# Antibody variants against a DUF2507 domain-containing protein

Target, a DUF2507 domain-containing protein: MSNNNTVFPISQLTDLQSSGAGYDILRYLGLPELLGAESNTLLYFLGRNLARKFEFDSLEDIAHLFEQLGWGYLEIIKEKKETITFQLMSDALVQRLKAPIDTEFRLEAGFLAEAFQRIDNSDCECTEEINRKLFLVQFTIHRV

Starting antibody Fv, numbered sequentially along each chain: VH: QVQLQESGPGLVKPSQTLSLTCSFSGFSIDDLEGSLGWIRQPSGKGLEWLAYIPTDRYTVYNPSLKSRLTISKDTSKNQVSLKITSVTAADTAVYFCARITVTEISYWGQGTLVTVSS VL: DIQMTQSTSSLSASVGDRVTITCRASQRISSALAWYQQKPGKAVKLLIYYASHLESGVPSRFSGSGSGTDYTLTISSLQQEDFATYFCQQLFGKSKTFGQGTKLEIK

All structures and mutation effects described here come from computational prediction, not measurement.

## Light-chain Phe92→Tyr and Gly93→Ser

This candidate combines light-chain Phe92→Tyr and Gly93→Ser. Phe92 rests against target Tyr73, Met89 and Ser90, while Gly93 grazes target Tyr73 and Glu75. Versus the starting parent sequence, the candidate is predicted to bind about equally well. Tyr92 keeps the ring's contacts and hydrogen-bonds to the backbone of target Asp91, and Ser93 meets target Tyr73. These additions bring no net gain, and neither mutation is kept.

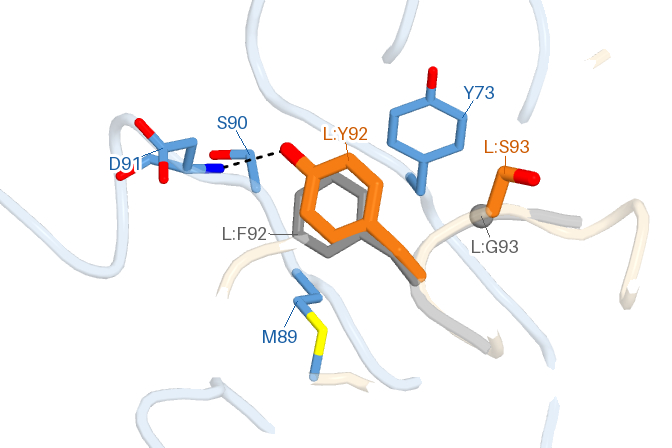
Light-chain Phe92→Tyr and Gly93→Ser (old side chains gray, new orange) beside target Tyr73, Met89, Ser90 and Asp91 (blue). Throughout, dashed lines are the polar contacts of just the one model drawn; some don't hold up in repeat predictions, and the text doesn't count them.

## Heavy-chain Glu33→Gly

Heavy-chain Glu33, in CDR-H1, only brushes target Lys78. The Glu33→Gly variant is expected to show weaker binding than the parent sequence and is dropped. It cannot be placed reliably on the target, so contacts offer no explanation. A second glycine beside heavy-chain Gly34 may make the loop too flexible.

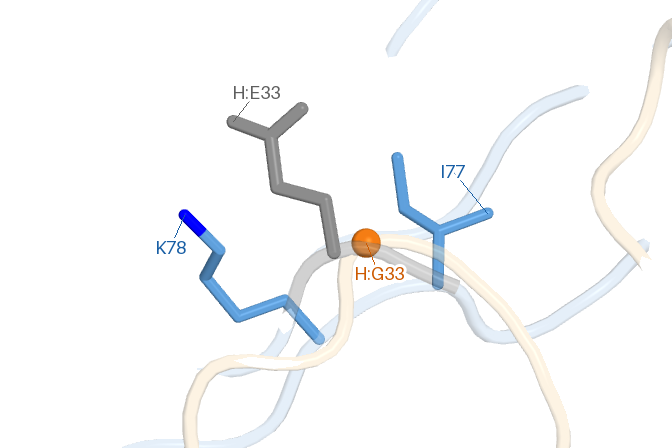
Heavy-chain Glu33→Gly with target Ile77 and Lys78.

## Light-chain Tyr50→Asn

Light-chain Tyr50, in CDR-L2, lies against target Leu134 and hydrogen-bonds to its backbone. Here Tyr50→Asn keeps predicted binding steady, and the parent sequence stands. Asn50 still touches target Leu134, but without the hydrogen bond. Elsewhere, light-chain Ser30 loses its bond to target Asp91 and heavy-chain Tyr52 reaches target Glu75, so gains and losses may cancel.

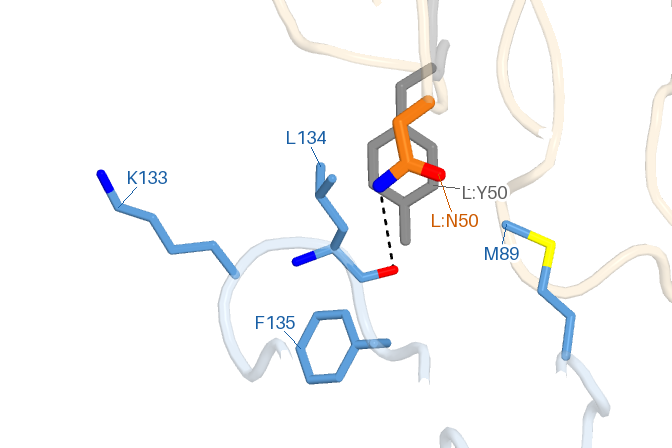
Light-chain Tyr50→Asn with target Met89, Lys133, Leu134 and Phe135.

## Light-chain Ser30→Ala

Light-chain Ser30, in CDR-L1, hydrogen-bonds to target Asp91. Following Ser30→Ala, the target is predicted to be bound better than by the parent sequence, and the mutation is carried forward. Ala30 only skims target Ser90, Asp91 and Val94, and heavy-chain Tyr58 loses contact with target Glu60, so added contacts do not explain the gain. The serine's bond may not repay the cost of stripping water from the polar groups.

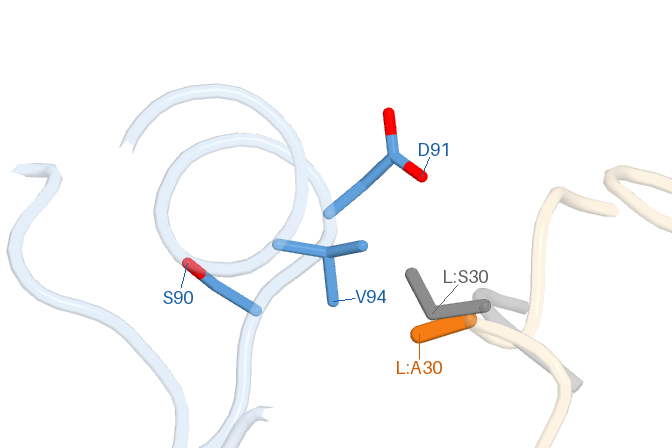
Light-chain Ser30→Ala with target Ser90, Asp91 and Val94.

## Heavy-chain Arg57→Tyr

Heavy-chain Arg57, in CDR-H2, forms a salt bridge with target Glu79 but also sits near the positive charge of target Arg143. Versus the parent sequence, Arg57→Tyr is modelled to bind worse, so arginine stays. Tyr57 finds no lasting contact, although heavy-chain Tyr58 regains target Glu60. The salt bridge probably outweighs the nearby repulsion.

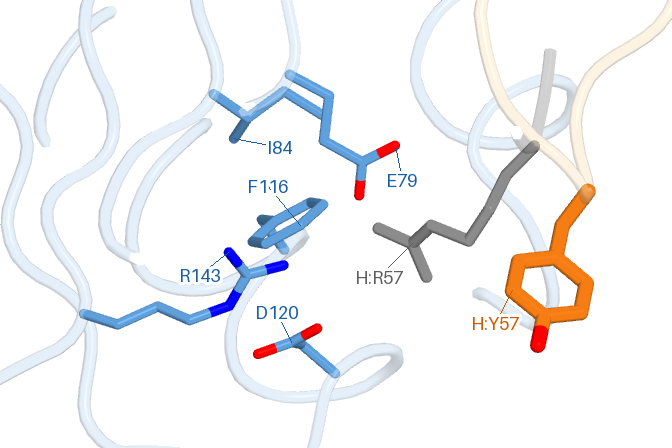
Heavy-chain Arg57→Tyr with target Glu79, Asp120 and Arg143.

## Heavy-chain Thr103→Leu

Heavy-chain Thr103, in CDR-H3, touches target Leu134. The Thr103→Leu variant is expected to show binding on par with the parent sequence and is not adopted. Leu103 settles against target Met89 and Leu136 instead, while heavy-chain Val102 gains target Glu75 and light-chain His53 gains target Leu134. One hydrophobic arrangement seems to replace another of similar value.

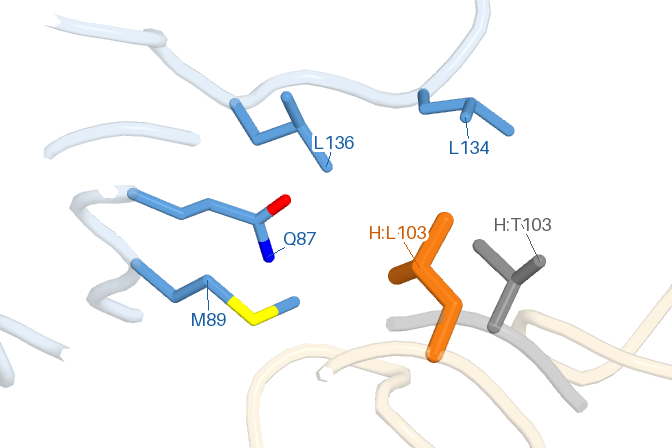
Heavy-chain Thr103→Leu with target Gln87, Met89, Leu134 and Leu136.

## Heavy-chain Pro54→Leu and light-chain Phe92→Tyr

Heavy-chain Pro54, in CDR-H2, contacts target Ile76, and light-chain Phe92, in CDR-L3, covers target Tyr73, Met89 and Ser90. Here Pro54→Leu with Phe92→Tyr raises predicted binding, and both enter the parent sequence.

Leu54 extends along target Ile76, Ile77 and Lys78, and heavy-chain Gly34 forms a backbone-to-backbone hydrogen bond with target Ile77. Tyr92 again bonds to the backbone of target Asp91. A closer fit along the target strand is a plausible cause, but neither mutation is tested alone.

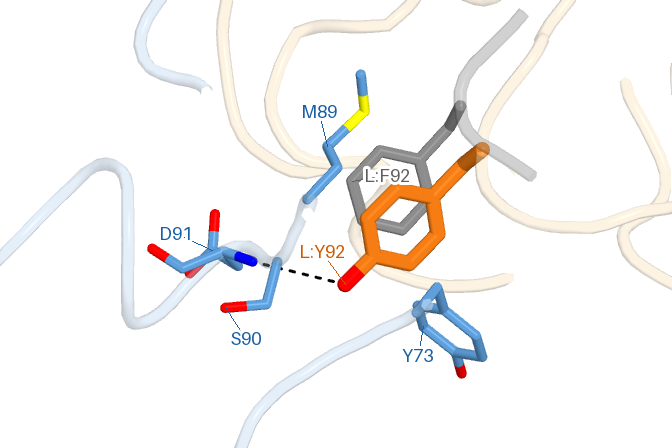
Light-chain Phe92→Tyr with target Tyr73, Met89, Ser90 and Asp91.

## Light-chain Ala30→Ser

Light-chain Ala30 now sits against target Ser90 and Asp91. Following Ala30→Ser, the target is predicted to be bound worse than by the parent sequence, so alanine remains. Ser30 hydrogen-bonds to both the side chain and backbone of target Asp91, while light-chain Tyr92 loses its own bond there and its contact with target Ser90. Alanine is favored with either phenylalanine or tyrosine at light-chain position 92, which suggests a cost in burying the serine hydroxyl itself.

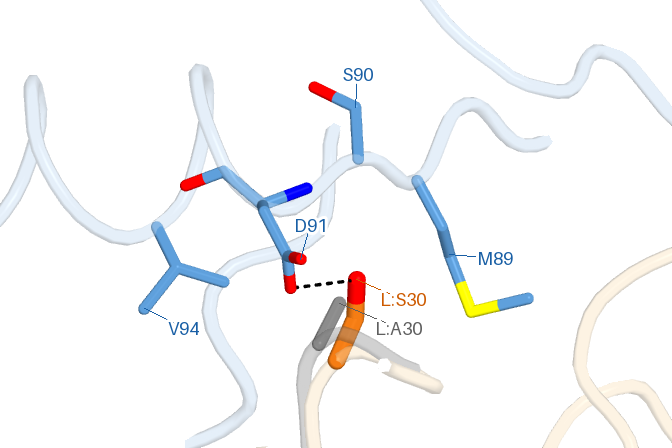
Light-chain Ala30→Ser with target Met89, Ser90, Asp91 and Val94.

## Heavy-chain Glu33→Tyr and Tyr58→Lys

Heavy-chain Glu33 leans on target Lys78, and heavy-chain Tyr58 on target Glu75 and Ile76. Versus the parent sequence, Glu33→Tyr with Tyr58→Lys is computed to bind far worse, and both are discarded. Tyr33 touches target Ile77 and hydrogen-bonds to target Gln138, Lys58 keeps the old ring's neighbors, and light-chain Tyr92 loses its bond to target Asp91. These shifts hardly explain so large a drop. A flexible lysine may replace an aromatic ring poorly, but either mutation could be responsible.

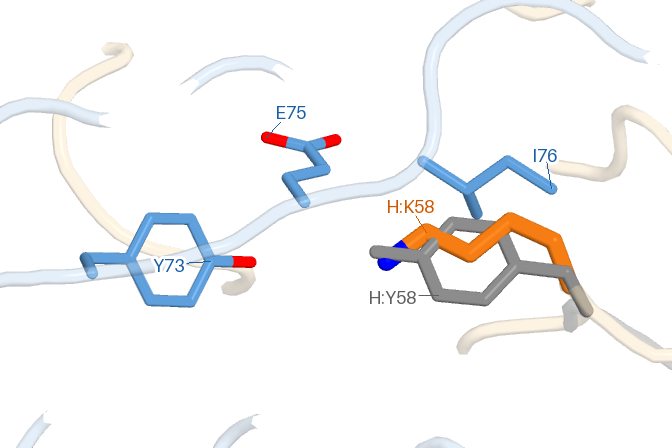
Heavy-chain Tyr58→Lys with target Tyr73, Glu75 and Ile76.

## Heavy-chain Tyr58→Arg and light-chain Tyr50→Glu

Heavy-chain Tyr58 contacts target Glu75 and Ile76. Light-chain Tyr50 spans target Met89, Leu134 and Phe135, bonding to the backbone of the latter two. The variant with Tyr58→Arg and Tyr50→Glu is expected to show much weaker binding than the parent sequence and is set aside. No dependable bound arrangement emerges. Replacing two rings with charges beside hydrophobic residues is probably costly, though the two effects cannot be separated.

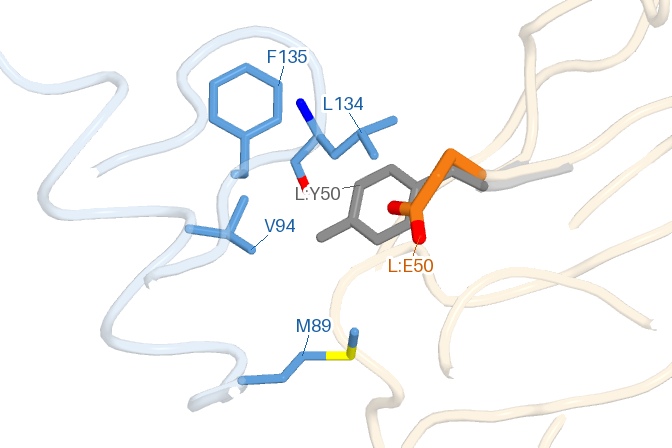
Light-chain Tyr50→Glu, overlaid on the parent's pose, with target Met89, Val94, Leu134 and Phe135.

## Light-chain Tyr92→His

Light-chain Tyr92 lies across target Tyr73, Met89 and Ser90 and bonds to the backbone of target Asp91. Here Tyr92→His lowers predicted binding, and tyrosine is retained. His92 makes only glancing contact with target Tyr73, Met89 and Ser90. Its smaller, more polar ring apparently fills this site less well.

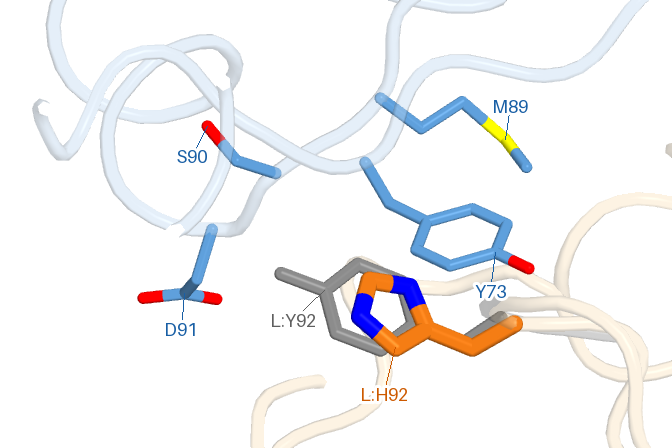
Light-chain Tyr92→His with target Tyr73, Met89, Ser90 and Asp91.

## Heavy-chain Leu54→Pro and light-chain His53→Tyr

Heavy-chain Leu54 runs along target Ile76, Ile77 and Lys78, and light-chain His53, in CDR-L2, touches target Leu134. Following Leu54→Pro and His53→Tyr, the target is predicted to be bound about as well as by the parent sequence, which stays unchanged. Pro54 reaches only target Ile76, whereas Tyr53 contacts target Lys133 and Leu134 and bonds to the former's backbone. A light-chain gain may offset a heavy-chain loss, or both effects may be small.

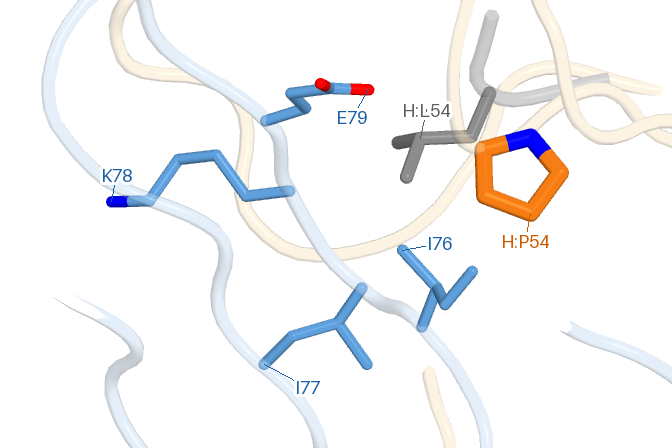
Heavy-chain Leu54→Pro with target Ile76, Ile77, Lys78 and Glu79.

## Heavy-chain Thr55→Met and light-chain Arg28→Lys

Heavy-chain Thr55 hydrogen-bonds to target Glu79, and light-chain Arg28 forms a salt bridge with target Asp91. Versus the parent sequence, Thr55→Met with Arg28→Lys is modelled to bind worse, and neither is kept. Met55 touches target Leu59, Ile76 and Glu79 without the hydrogen bond, and Lys28 stays beside target Asp91 without the salt bridge. Losing either polar interaction, or both, may outweigh the added packing.

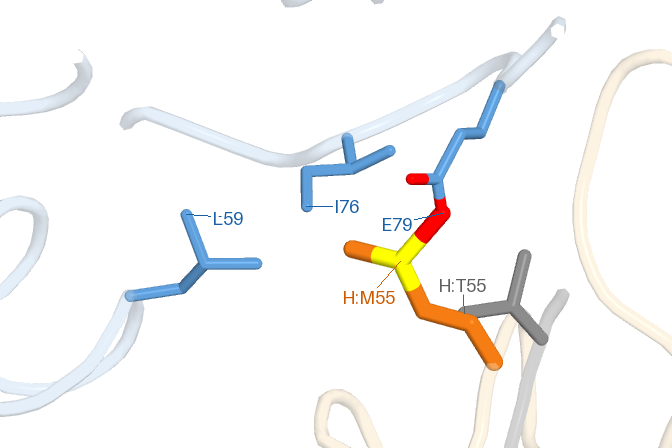
Heavy-chain Thr55→Met with target Leu59, Ile76 and Glu79.

## Light-chain Tyr92→Lys and Gly93→Asn

Light-chain Tyr92 engages target Tyr73, Met89, Ser90 and Asp91, while light-chain Gly93 grazes target Tyr73 and Glu75. The variant with Tyr92→Lys and Gly93→Asn is expected to show far weaker binding than the parent sequence and is dropped. Asn93 meets target Tyr73, but Lys92 scarcely reaches that residue and loses its other partners. Loss of ring packing would fit the histidine result, although replacing the glycine may also contribute.

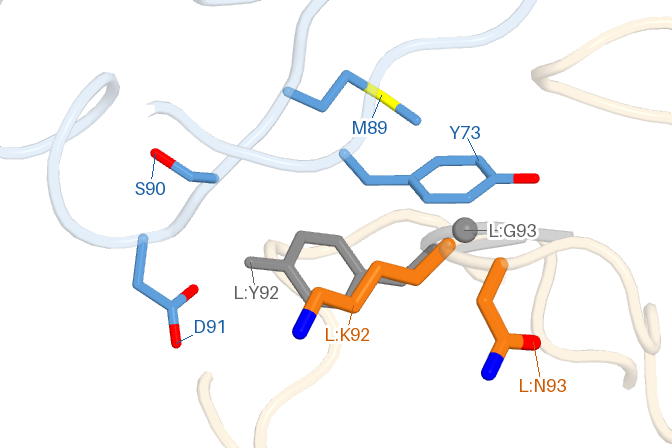
Light-chain Tyr92→Lys and Gly93→Asn with target Tyr73, Met89, Ser90 and Asp91.

## Light-chain Ser31→Leu

Light-chain Ser31, in CDR-L1, has no consistent contact with the target. Here Ser31→Leu raises predicted binding and joins the parent sequence. Leu31 reaches target Val94 and Phe135, light-chain Tyr50 gains target Leu136, and light-chain Gly93 and Lys94 engage target Tyr73. Light-chain Tyr92 loses its bond to target Asp91, but the newly covered hydrophobic surface probably more than compensates.

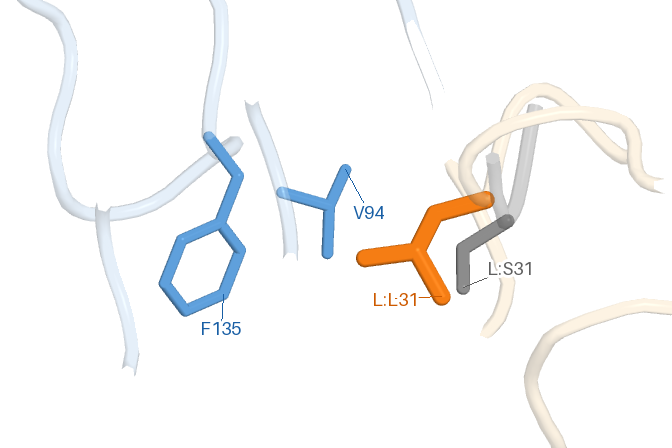
Light-chain Ser31→Leu with target Val94 and Phe135.

## Heavy-chain Leu36→Gln

Heavy-chain Leu36, in CDR-H1, makes no sustained contact with the target. Following Leu36→Gln, the target is predicted to be bound about as well as by the parent sequence, and the mutation is not adopted. Gln36 also stays clear of the target, which likely explains the neutral result.

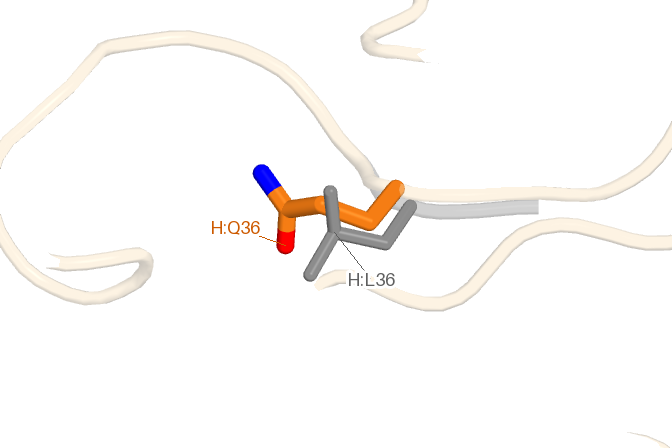
Heavy-chain Leu36→Gln, with no target residue near enough to be drawn.

## The resulting design and what the predictions favor

The best design carries heavy-chain Pro54→Leu and light-chain Ser30→Ala, Ser31→Leu and Phe92→Tyr. It is predicted to bind far better than the starting antibody, with moderate confidence in the modelled interface.

Its sequence is: VH: QVQLQESGPGLVKPSQTLSLTCSFSGFSIDDLEGSLGWIRQPSGKGLEWLAYILTDRYTVYNPSLKSRLTISKDTSKNQVSLKITSVTAADTAVYFCARITVTEISYWGQGTLVTVSS VL: DIQMTQSTSSLSASVGDRVTITCRASQRIALALAWYQQKPGKAVKLLIYYASHLESGVPSRFSGSGSGTDYTLTISSLQQEDFATYFCQQLYGKSKTFGQGTKLEIK

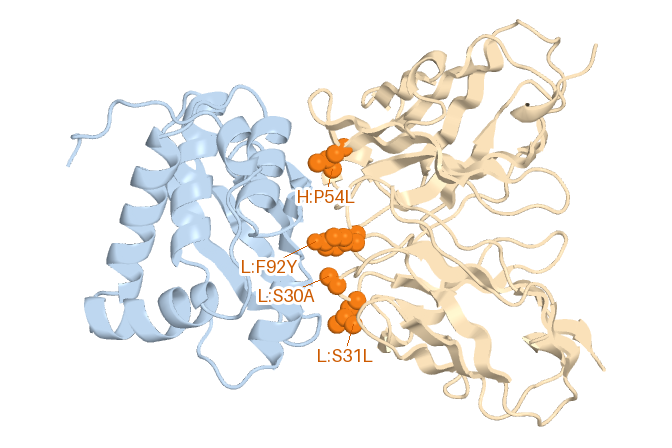
The whole final complex, with the target pale blue, the antibody pale orange and side chains that differ from the start as orange spheres.

On the light chain, the predictions favor a large aromatic ring at position 92, against target Tyr73, Met89 and Ser90, and a hydrophobic side chain at position 31, reaching target Val94 and Phe135. Light-chain position 30 does better with small, nonpolar alanine than with serine. Around target Leu134 there is more latitude, since light-chain Asn50 and heavy-chain Leu103 are each tolerated.

On the heavy chain, the favored design follows the target strand from Glu75 to Glu79, using heavy-chain Leu54, Tyr58 and the Gly34 backbone, although their separate contributions are unresolved. Acidic target residues are met by positive partners: heavy-chain Arg57 pairs with target Glu79 and Asp120, light-chain Arg28 with target Asp91, and light-chain Lys96 with target Glu75. Of these partners, only Arg57 is supported by a single mutation.

The predictions disfavor glycine at heavy-chain position 33, tyrosine at heavy-chain position 57 and histidine at light-chain position 92. The largest losses all involve exchanging an interface tyrosine for a charged residue, though always alongside a second mutation. Extra hydrogen bonds do not by themselves improve predicted binding, and the results lean instead toward covering hydrophobic patches while preserving existing salt bridges.